# A minibinder on the strands and loops of a NUDIX hydrolase

A methionine follows a run of aromatic residues along one strand of the target, a NUDIX hydrolase from Oceanithermus. Around this greasy patch lie loops rich in charged side chains. The binder is an 80-residue miniprotein.

Target sequence: MAEGRTPKTSKRTAHRGPKAKLKRKVTSAGGVVFRGCRKPRVLLIMPAKGKRRRWSLPKGRVEPGERYWQTARREVKEETGVNVKVLDPIERVRYYFMAHDDEGVEVNKRVHYFLMRYEGGELRPQVEEVRQVRWFPVEEAERLLAFENERRVFRAALERWRKRCKQATR

Starting binder sequence: RSIYDKDFTDEDFQEIQRLLDNARKAKGKDKKKYAKELEKALEEKGLTEKQAKVFVRIYVNRGNDFSADYMVDMLYYGSR

This is the structural model for those sequences.
């Protein structure tokens, strides 16, 4: 029997089997991509969707069979066009939002962020998902990031980047 | 913005943001009061009772720092 029974909205949704869940988990991975040591720059994206234009870190959903660092590298390449070396895990961010496509469904989202070094490639925004991709001086990036959890990730990443830059000049 | 698209005017965002800020800062009875006013305001703009309650649970009671306009954006256009 095909799973073709269409659940009616709101009606007994709490009692229906697998489609009665009011909560959903989503896992993504992304990165903080730096280039340069003396005047470091960081890669930010502006999402294509939504009415507000906001700068954000590149990230995307984990696919079956991927390790989180592989997802992060793939999503940075897809969204921005750049090649990177994944260095360190930085921090996992968690937040909640209300699902766009399911009434009343709470989404519990986790994002695994990694420190990354730029390794080449030209900026090519992924037209349907990304409106702009730009390099920013790190001194500007914190105020441009729209969300405190991403600002926290950025601060941790920058601290590690500066440490790596100092070690490389030893 | 059209009510059919569940769009919010700038005045709507200002009112929702005010209620949200007050609810986040308040405690006890005052928090419940602002949370209920927020639910009513959202329902008046077209959210269902269920959506309004979920909104309050997520954006008043959890540590999110999202603004009212971004949270509405996510509802209509999806989260990235």
């Amino acid at each position: 029997m095909a799973e073709g029974r269409t659940p009616k909205t709101s009606k007994r949704t709490a009692h229906r089997g697998p489609k009665a869940k009011l909560k959903r988990k989503v896992t993504s991975a992304g990165g903080v991509v730096f280039r340069g040591c003396r005047k470091p720059r960081v890669l930010l994206i502006m999402p294509a969707k939504g009415k507000r234009r906001r700068w954000s870190l590149p990230k995307g959903r984990v696919e079956p069979g991927e390790r989180y660092w592989q997802t992060a590298r793939r999503e940075v390449k897809e969204e921005t066009g750049v090649n990177v070396k994944v260095l360190d895990p930085i921090e996992r961010v968690r937040y909640y939002f209300m699902a766009h496509d399911d009434e009343g469904v709470e989404v519990n989202k986790r994002v695994h962020y990694f420190l990354m070094r730029y390794e080449g490639g030209e900026l090519r925004p992924q037209v349907e998902e990304v409106r702009q991709v730009r390099w920013f001086p790190v001194e500007e990036a914190e105020r441009l990031l729209a969300f405190e959890n991403e600002r926290r990730v950025f601060r941790a990443a920058l601290e590690r980047w500066r440490k790596r830059c100092k070690q490389a000049t030893r | 913005r059209s009510i059919y698209d569940k769009d919010f005017t700038d005045e709507d965002f200002q009112e929702i943001q005010r209620l949200l800020d007050n609810a986040r800062k308040a405690k006890g009875k005052d928090k419940k009061k602002y949370a209920k006013e927020l639910e009513k305001a959202l329902e008046e703009k077209g959210l269902t009772e269920k959506q309004a309650k979920v909104f309050v649970r997520i954006y008043v009671n959890r540590g999110n720092d999202f603004s009212a306009d971004y949270m509405v954006d996510m509802l209509y256009y999806g989260s990235r």

Every structure and binding outcome here is a computer prediction, not a measurement.

At the start, the binder's third helix lies across target Y96, F97 and M98, with binder R57 and R62 forming salt bridges to target E106. Its fourth helix reaches the target's basic loop around K51. Each mutant is made from, and compared with, the running best.

## 1. I58V

Binder I58, in the third helix, rests against target Y96, F97, M98 and E106. With I58V, predicted affinity is maintained relative to the running best. The shorter valine loses target M98, but binder Y59 now leans on that methionine, which may compensate in this pose. The starting design stays.

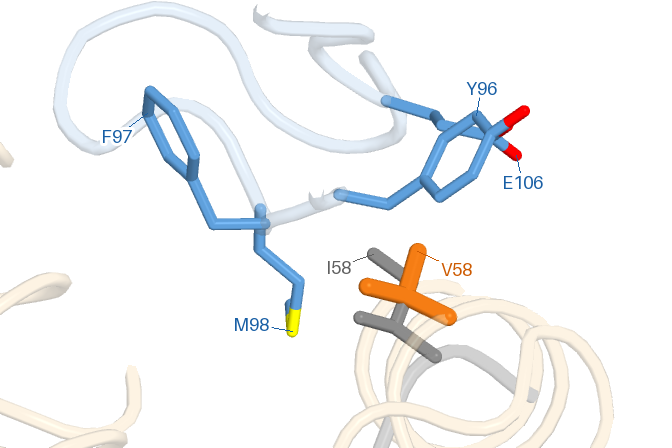
I58V beside target Y96, F97, M98 and E106, with the old side chain gray, the new one orange and target residues blue. Only one of the repeated predictions is pictured each time, with dashes for its possible hydrogen bonds; the text goes by what most predictions agree on, which may be fewer bonds.

## 2. K6L

Binder K6, in the N-terminal loop, has no lasting contact with the target. The K6L change greatly helps predicted binding. Leucine makes no lasting contact either, but the pose shifts. Binder S2 reaches target H100, I3 meets target M98, and Y4 hydrogen-bonds to the M98 backbone, while binder I58 and Y59 give up contacts on that strand. The benefit seems indirect: leucine may settle the loop, or removing a positive charge may ease the approach to a basic target. K6L is carried forward.

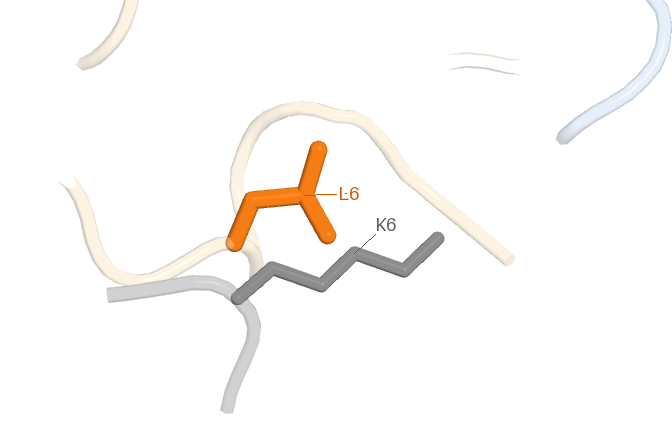
K6L, with no target residue near enough to be drawn.

## 3. Y76D

Binder Y76, in the fourth helix, lies against target K49 and G50. With Y76D included, the binder is expected to outbind the running best. Aspartate keeps only the K49 contact, and binder D69 loses its salt bridge to target R54. A negative charge plausibly suits this lysine-rich loop, although the aspartate forms no salt bridge. Y76D joins K6L in the running best.

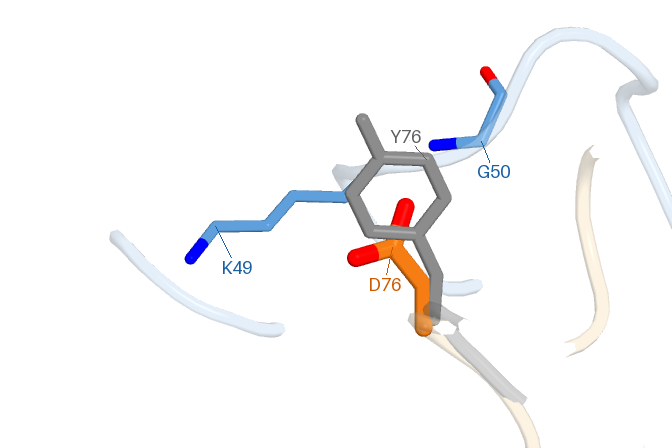
Y76D beside target K49 and G50.

## 4. Y70E

Binder Y70, also in the fourth helix, touches target R52, R54, A146 and F147. Predicted affinity falls sharply after Y70E. Glutamate keeps F147 and hydrogen-bonds to the target E148 backbone, but loses the other partners. A broad ring probably bridges these two target loops better than a narrow acid, even with arginines nearby.

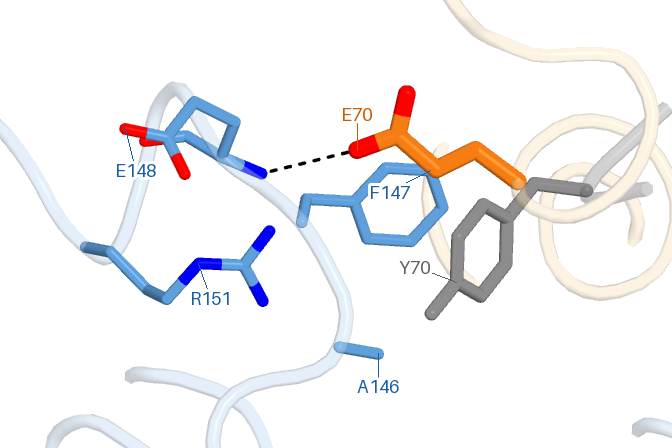
Y70E near target A146, F147, E148 and R151, with the old binder laid onto the new pose.

## 5. S2N

Binder S2, in the N-terminal loop, nestles against target H100 and D101. The S2N change is predicted to hurt binding badly. Asparagine only grazes target H100 and D102, suggesting that the larger amide cannot sit as close to this loop as serine does.

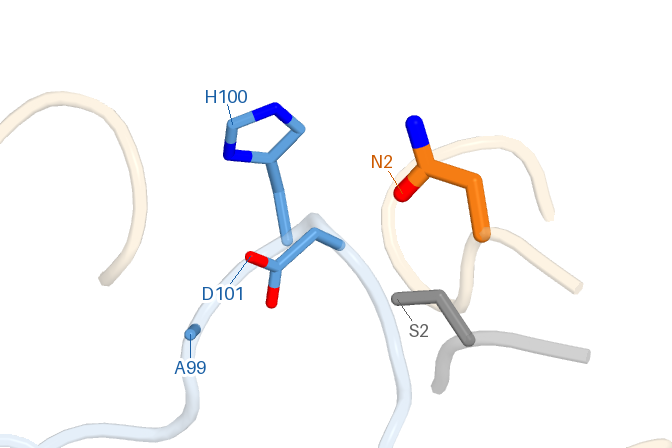
S2N beside target A99, H100 and D101.

## 6. R62K

Binder R62, in the third helix, lies on target Y96 and pairs with E106, close to the like charge of target K23. With R62K, the binder is expected to underperform the running best. Lysine retains both Y96 and the salt bridge, so the contacts offer little explanation. Arginine's flat guanidinium group may simply suit the aromatic ring better.

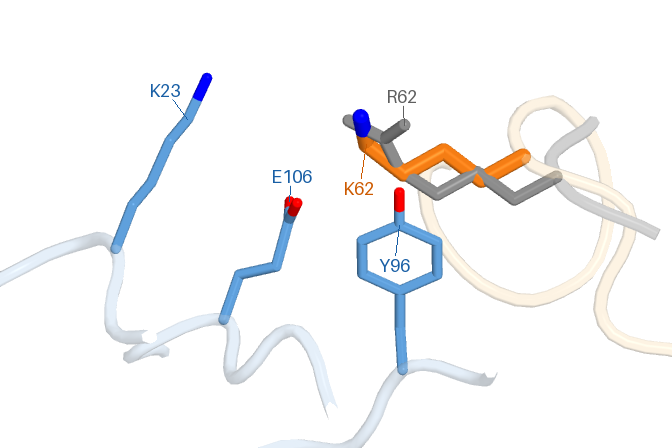
R62K among target K23, Y96 and E106.

## 7. G78D

Binder G78, late in the fourth helix, hydrogen-bonds through its backbone to target K109. Computed affinity decreases steeply following G78D. Aspartate forms a salt bridge with target R61 and reaches F97 and H100, but loses the K109 bond and approaches the like charge of target D101. The original arrangement probably depends on having no side chain here.

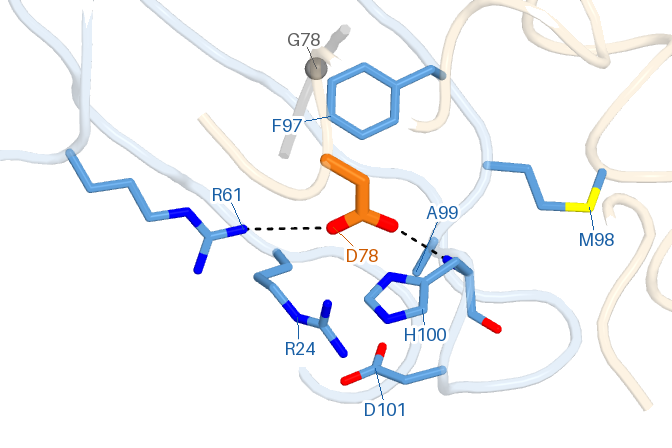
G78D with target R61, F97, H100 and D101 among its surroundings.

## 8. I3V

Binder I3, in the N-terminal loop, touches target M98. The I3V change hurts predicted binding. Valine still reaches the methionine, but neighbouring binder S2 loses target D101. Isoleucine's extra carbon may help seat the whole segment.

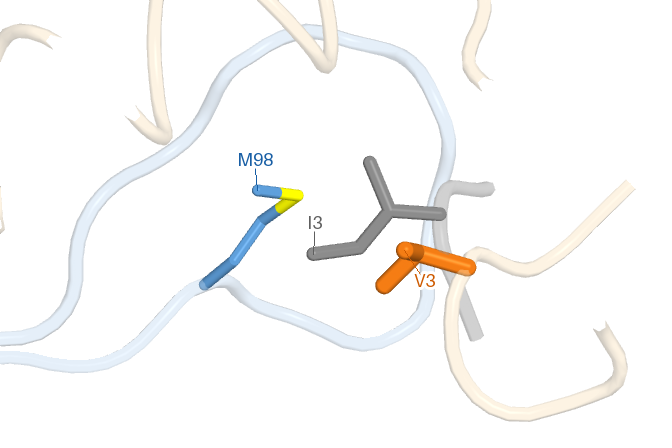
I3V beside target M98.

## 9. I58V

This mutation returns in a binder carrying K6L and Y76D, where I58 contacts target Y96, F97 and E106. With I58V, the binder is now expected to fall far short of the running best. Valine keeps the same partners, yet binder Y4 no longer rests against target M98, and binder S2 loses target D101. The shifted pose apparently depends more on isoleucine's bulk, so tolerance in one background need not transfer to another.

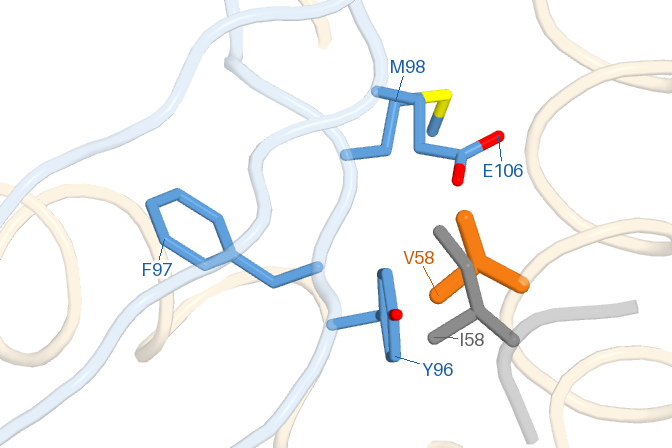
I58V beside target Y96, F97, M98 and E106.

## 10. S79D

Binder S79, at the end of the fourth helix, makes a backbone hydrogen bond to target R61. Predicted affinity drops markedly with S79D. Aspartate keeps that bond and adds a salt bridge to R61 and a hydrogen bond to target H100. These gains do not explain the result, though stripping water from a carboxylate may cost more than they repay.

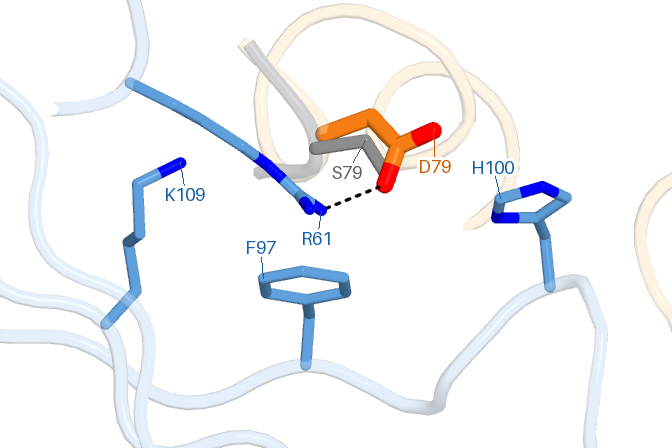
S79D among target R61, F97, H100 and K109.

## 11. Y77F

Binder Y77, in the fourth helix, fits among target K59, Y95, F147 and E150, with side-chain hydrogen bonds to N149 and E150. The Y77F change severely hurts modelled binding. Phenylalanine keeps the ring's packing partners but cannot make those bonds. Since only the hydroxyl is removed, it is probably what anchors the ring at this pocket's polar edge.

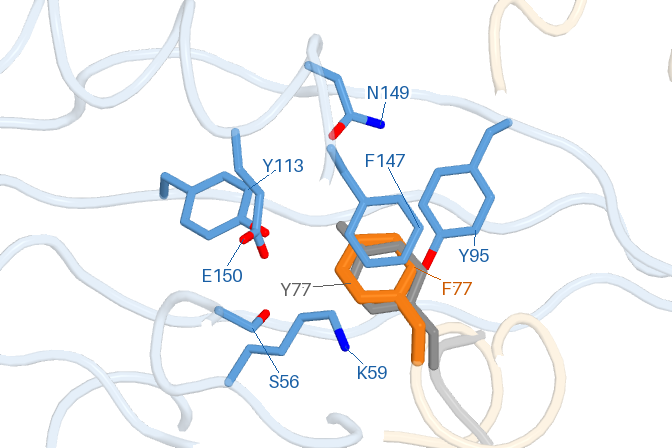
Y77F among target K59, Y95, F147, N149 and E150.

## 12. L75K

Binder L75, in the fourth helix, leans on target H100. With L75K included, the binder is predicted to trail the running best by a wide margin. Lysine keeps H100 and adds a backbone hydrogen bond to it, but binder F66 loses target Y95 and F147. Leucine's compact, nonpolar shape may be needed to hold the helix in position.

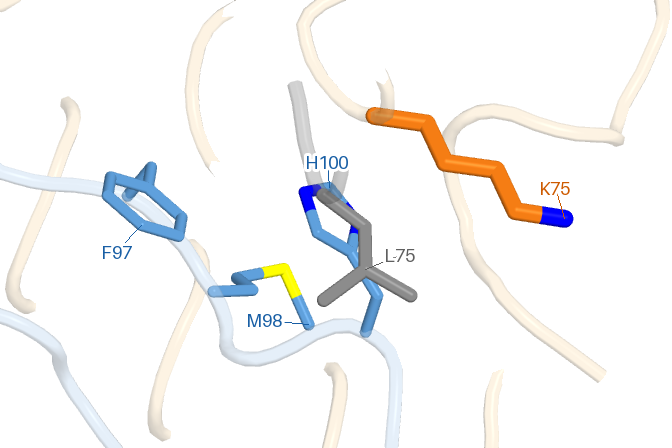
L75K near target F97, M98 and H100.

## 13. F66M

Binder F66, in the loop before the fourth helix, touches target Y95, F147 and N149. Expected affinity decreases greatly following F66M. Methionine retains the aromatic partners but loses N149, and binder S2 slips off target H100 and D101. A rigid ring likely braces this aromatic cluster better than a flexible chain.

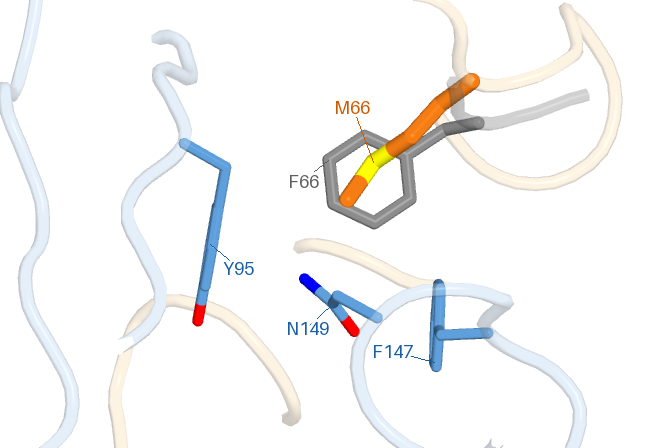
F66M beside target Y95, F147 and N149.

## 14. R1K

Binder R1, at the N-terminus, only brushes target D101 and D102. The R1K change is computed to hurt binding. Lysine holds no persistent contact despite carrying the same charge. Arginine may reach the acidic loop more easily, though such faint contacts are thin evidence.

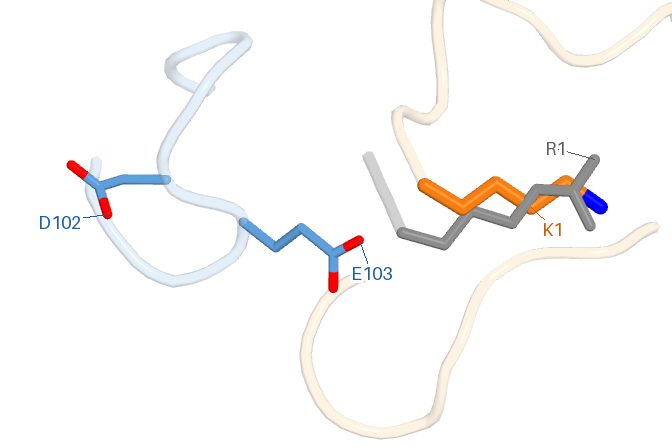
R1K near target D102 and E103.

## 15. D76Q

Binder D76, introduced earlier, sits against target K49. With D76Q, the binder is expected to underperform the running best by far. The pose shifts: glutamine leaves K49 and bonds through its backbone to target H100, while binder S2 and I3 lose their hold on the target. Removing the negative charge may release the helix from the basic loop.

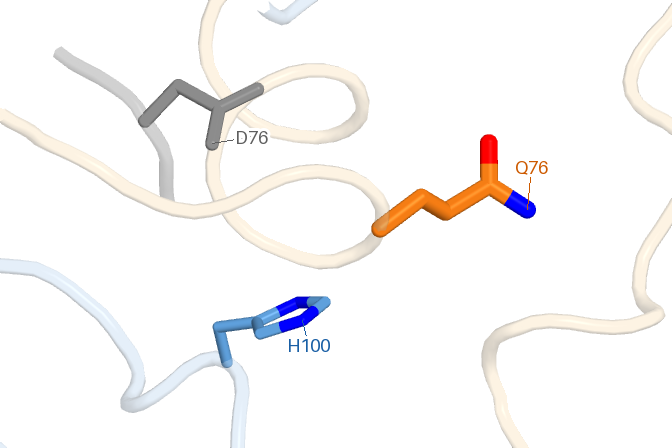
D76Q near target H100, with the old binder laid onto the new pose.

## 16. L75Q

Binder L75, which touches target H100, now becomes a neutral polar residue. Predicted affinity declines sharply following L75Q. Like lysine, glutamine keeps H100 and adds a backbone bond, while binder S2 loses target H100 and D101. Positive charge alone therefore cannot explain both results, and the loss of a branched hydrophobic side chain is the likelier cause.

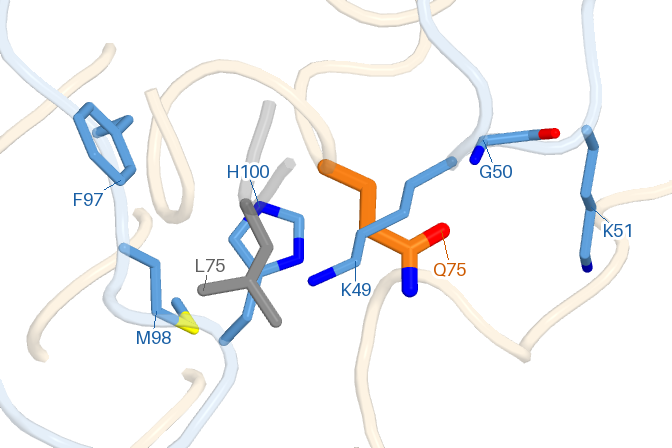
L75Q near target K49, G50, K51, F97, M98 and H100.

## 17. D76S

Binder D76, against target K49, is next exchanged for a small uncharged residue. The D76S change hurts predicted binding, though less than glutamine does. Serine preserves the K49 contact, so touching the lysine seems insufficient. Aspartate is favored over tyrosine, glutamine and serine alike, which points to its charge, with short length perhaps contributing.

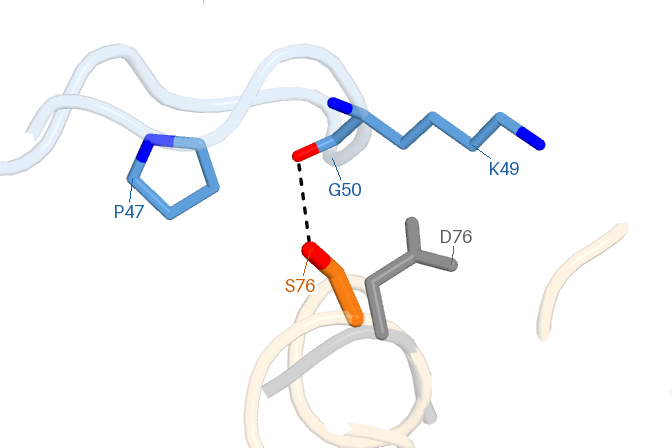
D76S beside target P47, K49 and G50.

## 18. D69Q

Binder D69, in the fourth helix, makes a backbone hydrogen bond to target R52. With D69Q included, the binder is predicted to lag far behind the running best. Glutamine lies against R52 and bonds to it through its side chain, but the backbone bond disappears. Aspartate's attraction to target R52 and R54 may matter even without a steady salt bridge.

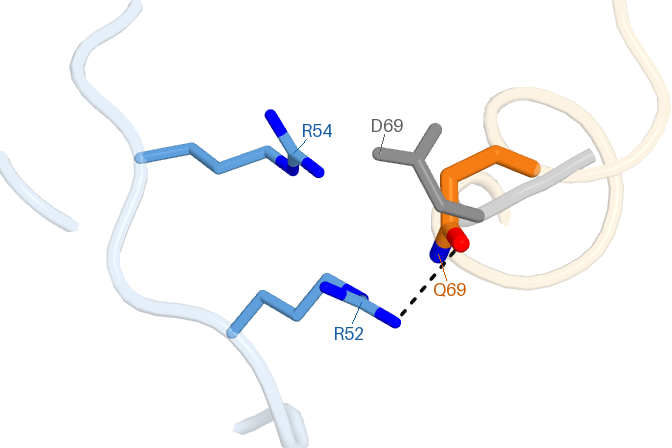
D69Q beside target R52 and R54.

## The best design and what the target asks for

The overall best carries K6L and Y76D. Its predicted binding is far better than that of the start, and its interface is modelled with confidence.

Final binder sequence: RSIYDLDFTDEDFQEIQRLLDNARKAKGKDKKKYAKELEKALEEKGLTEKQAKVFVRIYVNRGNDFSADYMVDMLDYGSR

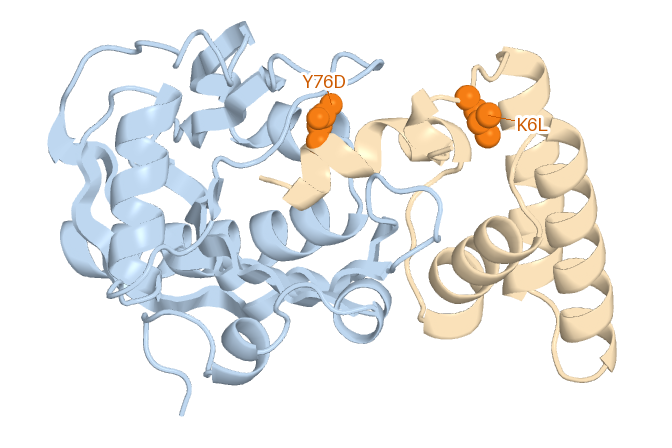
The final complex, with the target pale blue, the binder pale orange and the side chains that differ from the start as orange spheres.

The predictions favor aromatic rings around target F147: phenylalanine at binder position 66, tyrosine at 70, and tyrosine at 77, whose hydroxyl reaches target N149 and E150. Along the target strand from Y96 to M98 they favor isoleucine at binder positions 3 and 58, with arginine at 62 pairing with target E106. Beside target H100 and D101, they prefer a small serine at binder position 2, arginine at 1 and leucine at 75. Leucine at 6 appears to help indirectly, bringing the binder's N-terminus onto the target.

Negative charge is favored selectively. Aspartate suits binder positions 69 and 76, facing the target's basic loop, but acids are disfavored at 70, 78 and 79, where tyrosine, glycine and serine do better. The predictions argue against trimming well-seated hydrophobic side chains, making position 75 polar, or trusting a new salt bridge to improve a design on its own.